Nanobody Swaps Against a DUF2442 Domain-Containing Protein from Spirosoma

Target, DUF2442 domain-containing protein (possibly one domain of it): MTSLENNIVDKPATDPVDQLILERGLRIKQLFFSVEMDRMLILLTNGNVLNLRLSQYERLKNATSVQLLQYSLIGNGIAVSWDELDEDLSLKGFIKQAALTNAVRQLEVAV
Starting binder, a nanobody (VHH) of 126 residues: DVQLVESGGGLVQAGGSLRVSCAASGRTLRDYAMGWFRQAPGKEREFVAAILWRFDETYYADSVKGRFTISRDSAKNTVYLQMNSLKPEDTAVYYCAAGRLDDIGDPSEPGQYAYWGQGTQVTVSS

Residues are counted straight along each chain, not by an antibody numbering scheme. Nothing here is measured: the structures are computed, and each effect is called from a structure prediction model's own scoring of the interface.

The site on the target mixes greasy and charged ground. L22, I78, A79 and L89 offer nonpolar surface; D18 and D88 are acidic, while R27 and K92 are basic. In the starting model, the binder's CDR2 does much of the work. Its R54 pairs with target D88, F55 lies over A79, D88 and L89, E57 hydrogen-bonds to S90, and Y59 covers D18, I21, L22 and K92. CDR3 adds P107 against L22 and I78, and a backbone hydrogen bond from G105 to R27. Each trial below starts from the incumbent, the best design so far.

Trial 1. The swap is D106L, in CDR3. In the starting design, D106 makes only slight contact with target L22 and R27. The swap is predicted to be beneficial, and the design carrying it becomes the incumbent. L106 still touches lightly, but now reaches I21, L22, G25 and R27, and binder K65 gains a salt bridge with target D15. A likely reason is that a nonpolar side chain suits the neighborhood of I21 and L22 better than a charged one.

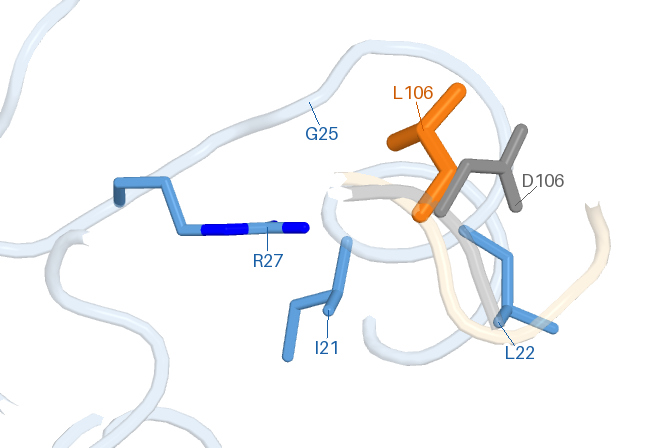
Close-up of D106L, with the old side chain in gray, the new one in orange, and target residues I21, L22, G25 and R27 in blue. Throughout, dashed lines are the polar contacts of just the one model drawn; the text follows the consensus of the predictions, so the two can differ.

Trial 2. Two positions along CDR3, the swap is S108L. S108 is a small polar residue that just grazes target L22. The model calls a gain, so S108L is carried forward. L108 now lies firmly against L22 and also against E23. The larger, greasier side chain probably covers L22 in a way serine cannot.

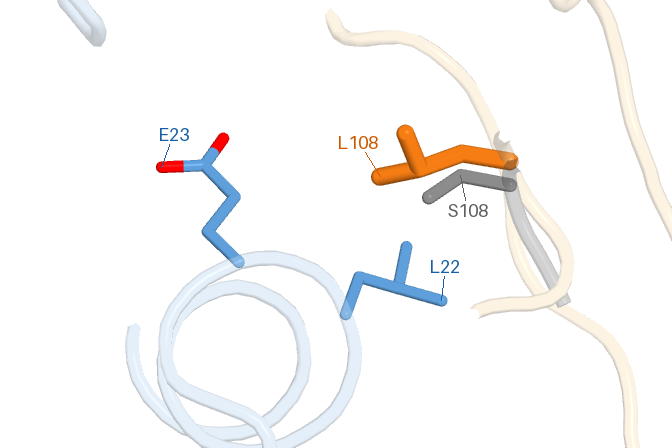
Close-up of S108L beside target residues L22 and E23.

Trial 3. Two CDR2 swaps come together: R54K and E57D. R54 hydrogen-bonds to target S81 and forms salt bridges with D83 and D88; E57 hydrogen-bonds to S90 and rests on K92. The pair ranks better than the incumbent and replaces it. K54 keeps the salt bridge with D88 but gives up S81 and D83, D57 keeps both of its predecessor's contacts, and F55 now also meets S90. Charge is conserved at both positions, which may be why the site tolerates the change. The contacts do not clearly explain the improvement, and neither swap can claim it alone.

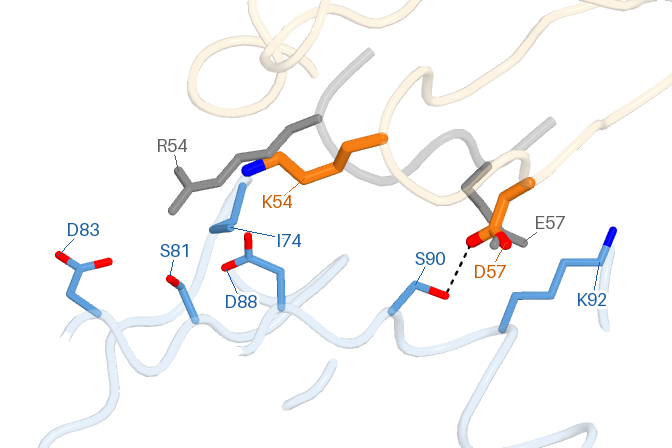
Close-up of R54K and E57D with target residues I74, S81, D83, D88, S90 and K92.

Trial 4. The swap is D102R, reversing a charge in CDR3. D102 sits lightly beside target I74 and G75. The result is a predicted loss, and the incumbent stands. R102 stays near I74 and G75 and comes close to D83 without a firm contact. P107 picks up I78, but binder R30 loses a salt bridge with D88. That lost pairing may account for part of the drop.

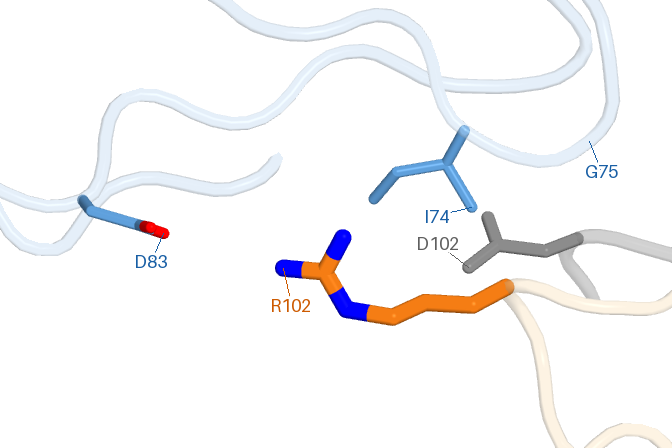
Close-up of D102R with target residues I74, G75 and D83.

Trial 5. The swap is G105P, in the middle of CDR3. G105 contributes a backbone hydrogen bond to target R27. This variant ranks worse, and G105 stays. The hydrogen bond survives, P105 gains contact with N76, and K65 gains contact with D15, yet L108 no longer touches E23. Proline is bulkier and stiffer than glycine, so the loop may settle less comfortably around it.

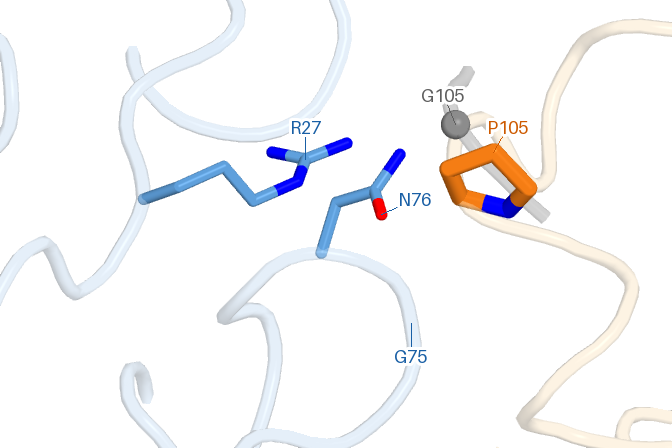
Close-up of G105P with target residues R27, G75 and N76.

Trial 6. The swap is L108M, one nonpolar side chain for another. L108 covers target L22 and E23. Predicted affinity is lower, and the incumbent keeps its leucine. M108 holds on to L22 but loses E23. Methionine is similarly greasy but longer and more flexible, which may make its fit here less snug.

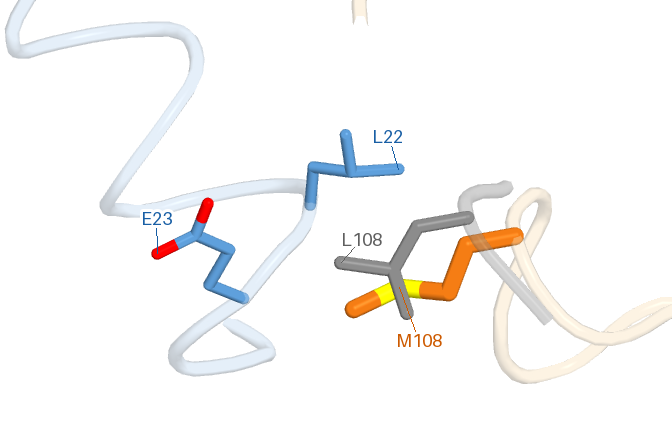
Close-up of L108M with target residues L22 and E23.

Trial 7. The swap is I104D, again in CDR3. I104 lies near target R27 and G75 with little direct contact. The change is predicted to be deleterious and is dropped. D104 has no lasting contact with the target, and the modelled pose moves. Binder F47 comes off L22, L52 comes off I78, and G105 loses its backbone hydrogen bond to R27. Putting a charge where a nonpolar side chain sat probably unsettles the loop, even with R27 nearby.

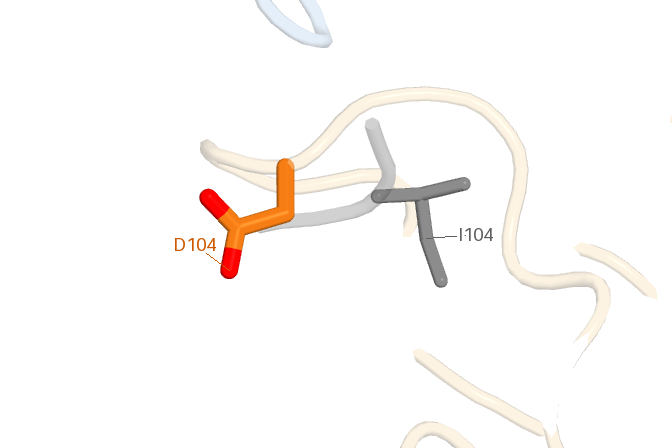
Close-up of I104D, where no target residue is close enough to be drawn.

Trial 8. The swap is Y59D, in CDR2. Y59 spreads across target D18, I21, L22 and K92. The predicted loss is large, and Y59 remains. The model no longer places the binder dependably, so no new contacts can be read. Aspartate lacks the broad aromatic surface that covers I21 and L22, and it brings a negative charge toward D18; K92 nearby evidently does not compensate.

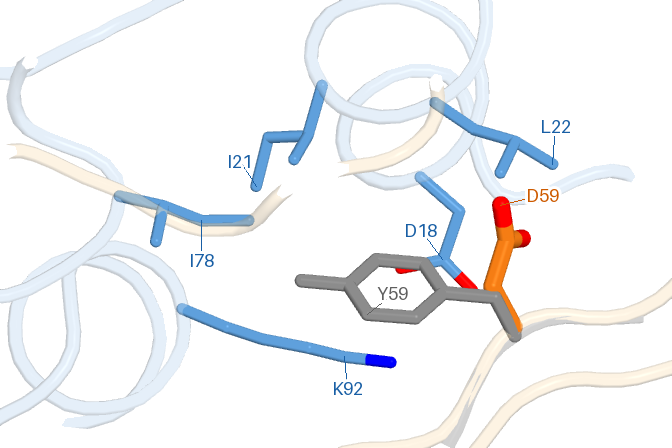
Close-up of Y59D, the variant laid onto the earlier design's pose, with target residues D18, I21, L22, I78 and K92.

Trial 9. The swap is L106T. The incumbent's L106 lightly touches target I21, L22, E23, G25 and R27. Threonine ranks worse here, so leucine stays. T106 reaches only L22 and R27, and F47 loses its contact with L22. A smaller, more polar side chain likely offers too little nonpolar surface.

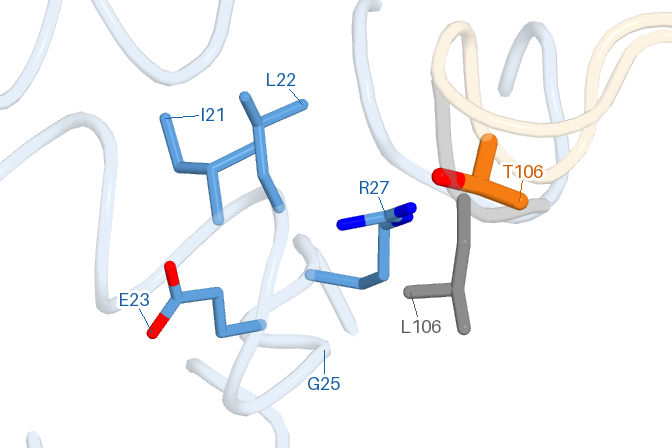
Close-up of L106T with target residues I21, L22, E23, G25 and R27.

Trial 10. Two swaps are made at once: D57W in CDR2 and L106Y in CDR3. D57 hydrogen-bonds to target S90 and meets K92; L106 makes its light contacts around L22. Together they are predicted to be deleterious, and neither is kept. W57 touches much more, hydrogen-bonding to D18 and lying against I21, L22, I78, S90 and K92, while Y106 rests on G25 and Y59 gains a hydrogen bond to E23. In return F47 leaves L22, L52 leaves I78, and T58 loses its backbone hydrogen bond to K92. The two bulky side chains may be displacing useful neighbors; which matters more is unknown.

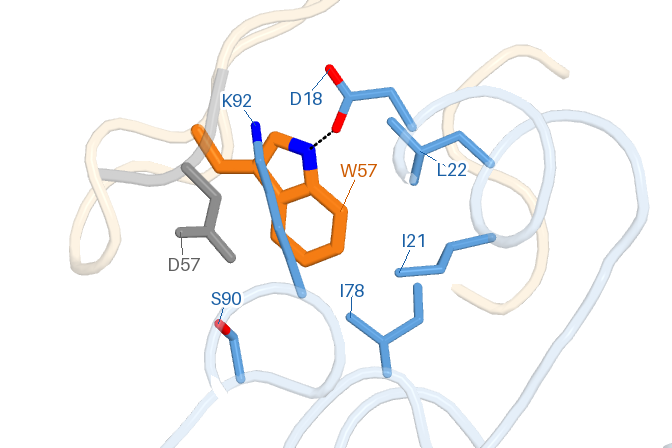
Close-up of D57W, from the trial pairing it with L106Y, with target residues D18, I21, L22, I78, S90 and K92.

Trial 11. The swap is I104Y, returning to the isoleucine that sits near target R27 and G75. Predicted affinity falls, and I104 is retained. Y104 only brushes N76. L106 gains firmer contact with L22, but F47 loses L22, L52 loses I78, and G105 loses its backbone hydrogen bond to R27. Tyrosine is larger and more polar than isoleucine, and the loop may have to shift to hold it.

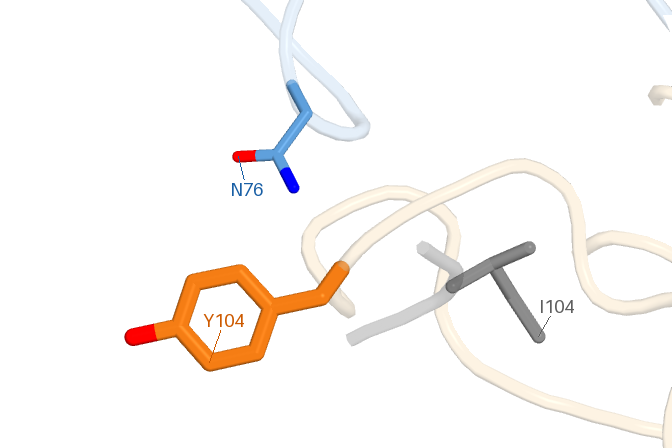
Close-up of I104Y, with the old binder laid onto the new pose and target residue N76 drawn.

Trial 12. The swap is F55E, in CDR2. F55 lies against target A79, D88, L89 and S90. The swap ranks far worse, and phenylalanine stays. The modelled placement is too uncertain to assign E55 any contacts. Glutamate gives up the nonpolar cover over A79 and L89, and its negative charge would probably be unwelcome near D88.

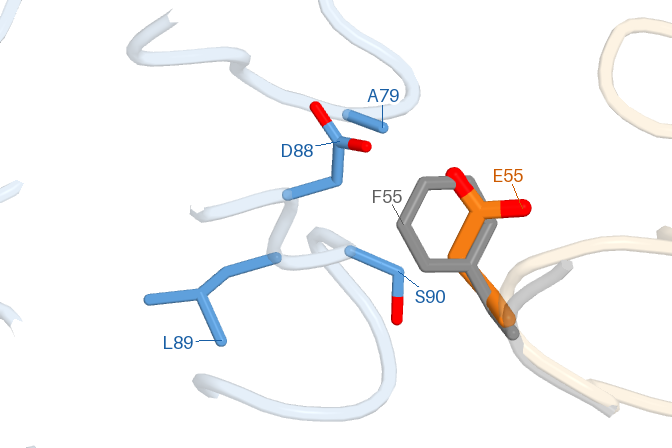
Close-up of F55E, the variant laid onto the earlier design's pose, with target residues A79, D88, L89 and S90.

Trial 13. The swap is L108R, at the leucine that covers target L22 and E23. It is a predicted loss, and the incumbent is unchanged. R108 does form a salt bridge with E23, but its contact with L22 is gone. At this spot, one new charge pair seems not to repay the lost nonpolar cover.

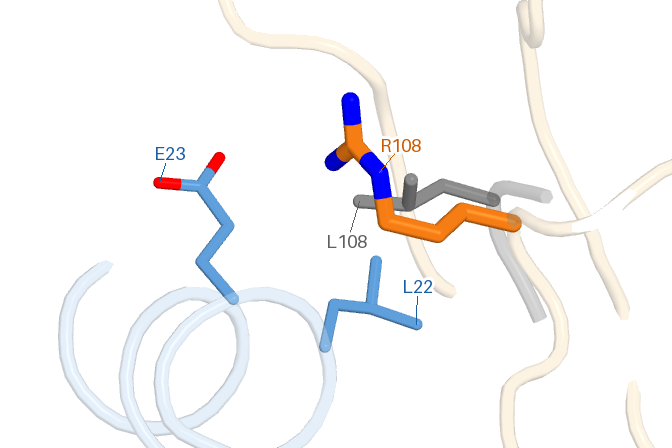
Close-up of L108R with target residues L22 and E23.

Trial 14. The swaps are R30E in CDR1 and F55I in CDR2. R30 forms a salt bridge with target D88; F55 covers A79, D88, L89 and S90. The double variant is predicted to be strongly deleterious and is discarded. E30 has no steady contact, I55 keeps only A79, and D57 loses K92, though the backbone of D102 gains a hydrogen bond to N76. Reversed charge near D88 and a smaller side chain at 55 could both contribute; the trial cannot separate them.

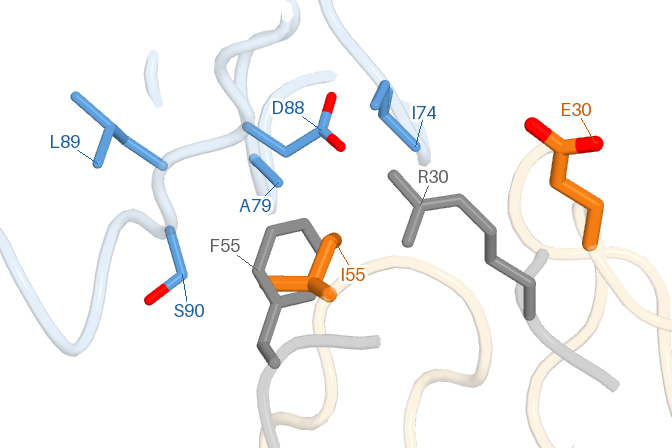
Close-up of R30E and F55I with target residues I74, A79, D88, L89 and S90.

Trial 15. The swap is P107L, in CDR3. P107 rests against target L22. Predicted affinity is higher, and the variant takes over as the incumbent. L107 itself touches L22 and I78 only lightly, while binder L101 gains contact with I74. Leucine is more flexible than proline, so the loop may settle better, though the direct contacts at 107 explain little.

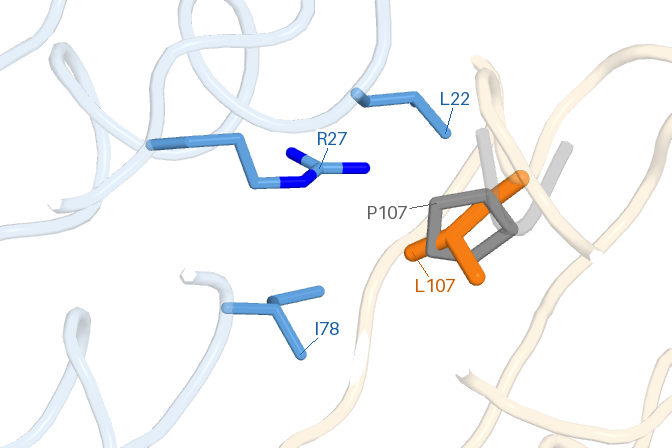
Close-up of P107L with target residues L22, R27 and I78.

Trial 16. Two CDR2 swaps are combined: L52F and D57E. L52 lies on target I78; D57 hydrogen-bonds to S90 and meets K92. The pair ranks far below the incumbent, which stays. No reliable placement emerges, so the contacts cannot say why. The larger ring at 52 may crowd the site, but the longer acid at 57 could also be involved.

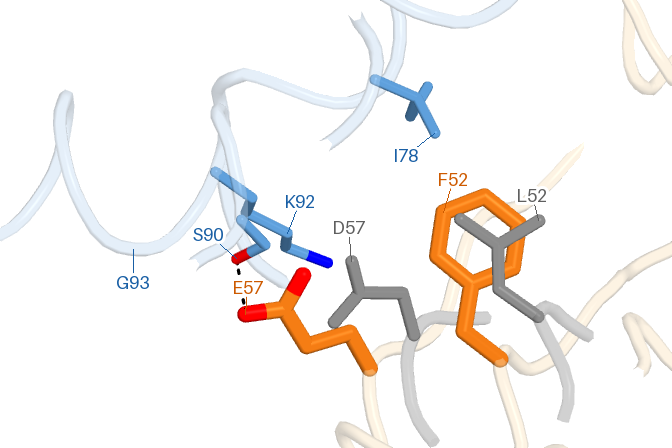
Close-up of L52F and D57E with target residues I78, S90, K92 and G93.

Trial 17. The swap is R30Y, in CDR1. In this incumbent R30 is only loosely near target D88. Even so, a large loss is predicted, and arginine remains. Y30 makes no steady contact. Tyrosine lacks the positive charge that complements D88, though so slight a contact hardly explains so large an effect.

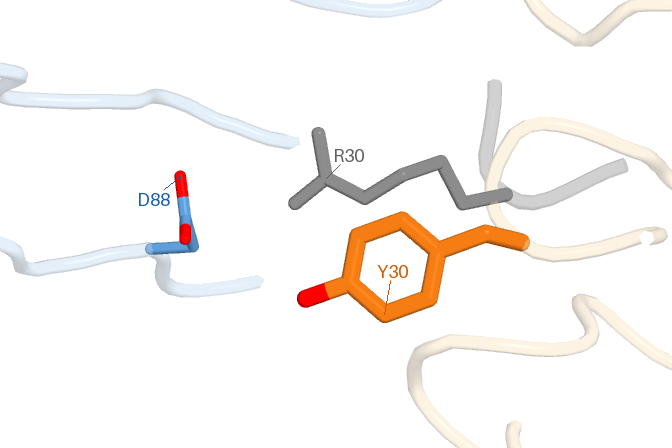
Close-up of R30Y with target residue D88.

Trial 18. The swap is D57K, reversing the charge on the residue that hydrogen-bonds to target S90 and meets K92. It is predicted to be far worse, and D57 is kept. The model finds no trustworthy pose. A lysine here would bring positive charge toward K92, and that repulsion is a plausible cause.

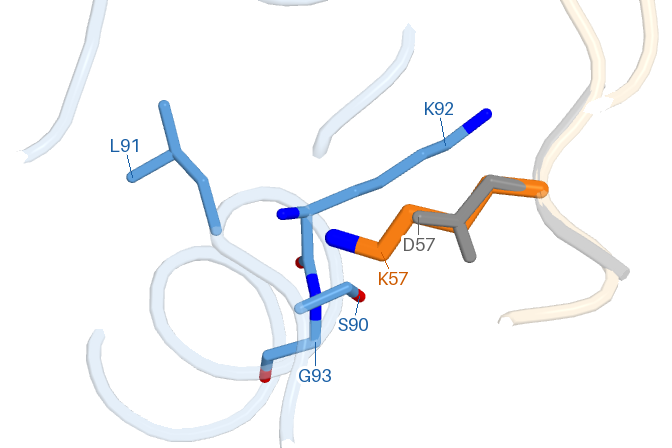
Close-up of D57K, the variant laid onto the earlier design's pose, with target residues S90, L91, K92 and G93.

Trial 19. The swap is L108Y, at the position facing target L22 and E23. Tyrosine ranks worse, and L108 stays. Y108 still meets both residues, and L107 even gains firmer contact with L22. The listed contacts therefore do not explain the loss; tyrosine's size or added polarity may suit the spot less well.

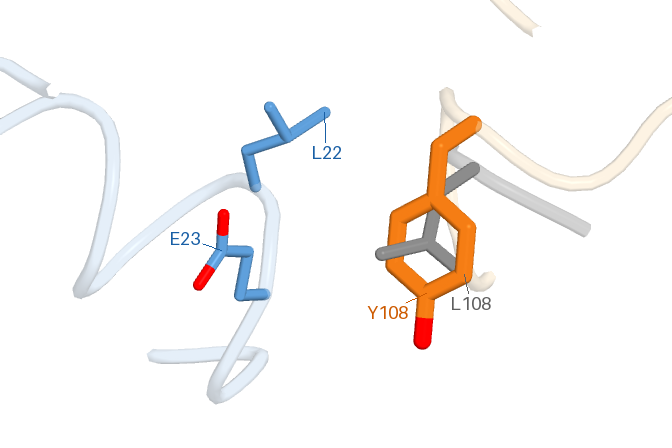
Close-up of L108Y with target residues L22 and E23.

The overall best is the design from trial 15, carrying R54K, E57D, D106L, P107L and S108L. It is predicted to be far better than the start, with a confidently modelled interface.

Final design: DVQLVESGGGLVQAGGSLRVSCAASGRTLRDYAMGWFRQAPGKEREFVAAILWKFDDTYYADSVKGRFTISRDSAKNTVYLQMNSLKPEDTAVYYCAAGRLDDIGLLLEPGQYAYWGQGTQVTVSS

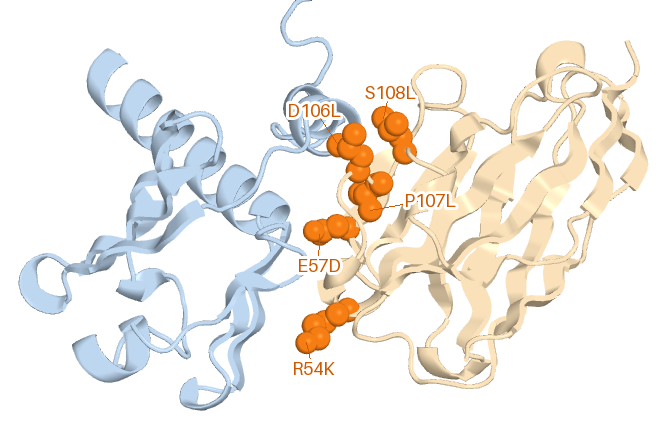
The whole final complex, target in pale blue and binder in pale orange, with the side chains that differ from the start as orange spheres.

What does this target want from a binder? The predictions favor aromatic cover from CDR2: tyrosine at 59 over I21 and L22, and phenylalanine at 55 over A79 and L89. An acid at 57 suits S90 and K92, and lysine there is strongly disfavored; whether aspartate beats glutamate remains open, since those swaps always came with others. A positive charge at 54 suits D88, and arginine at 30 is worth keeping, although its contact is weak. L52 on I78 is also best left alone, with the caution that it was only tested alongside a change at 57.

In CDR3, the predictions favor leucine at 106 and 108 near L22, where methionine, arginine and tyrosine at 108 all rank worse. They also favor leucine at 107, isoleucine at 104, glycine at 105, and aspartate at 102, whose side chain hydrogen-bonds to the backbone of G75 in the final model. What to avoid is negative charge near D18 or D88, positive charge near K92, and trading nonpolar cover of L22 for a single salt bridge. One possible weak point remains: binder D62 sits close to target E23, and the two carry like charges. No trial tests it.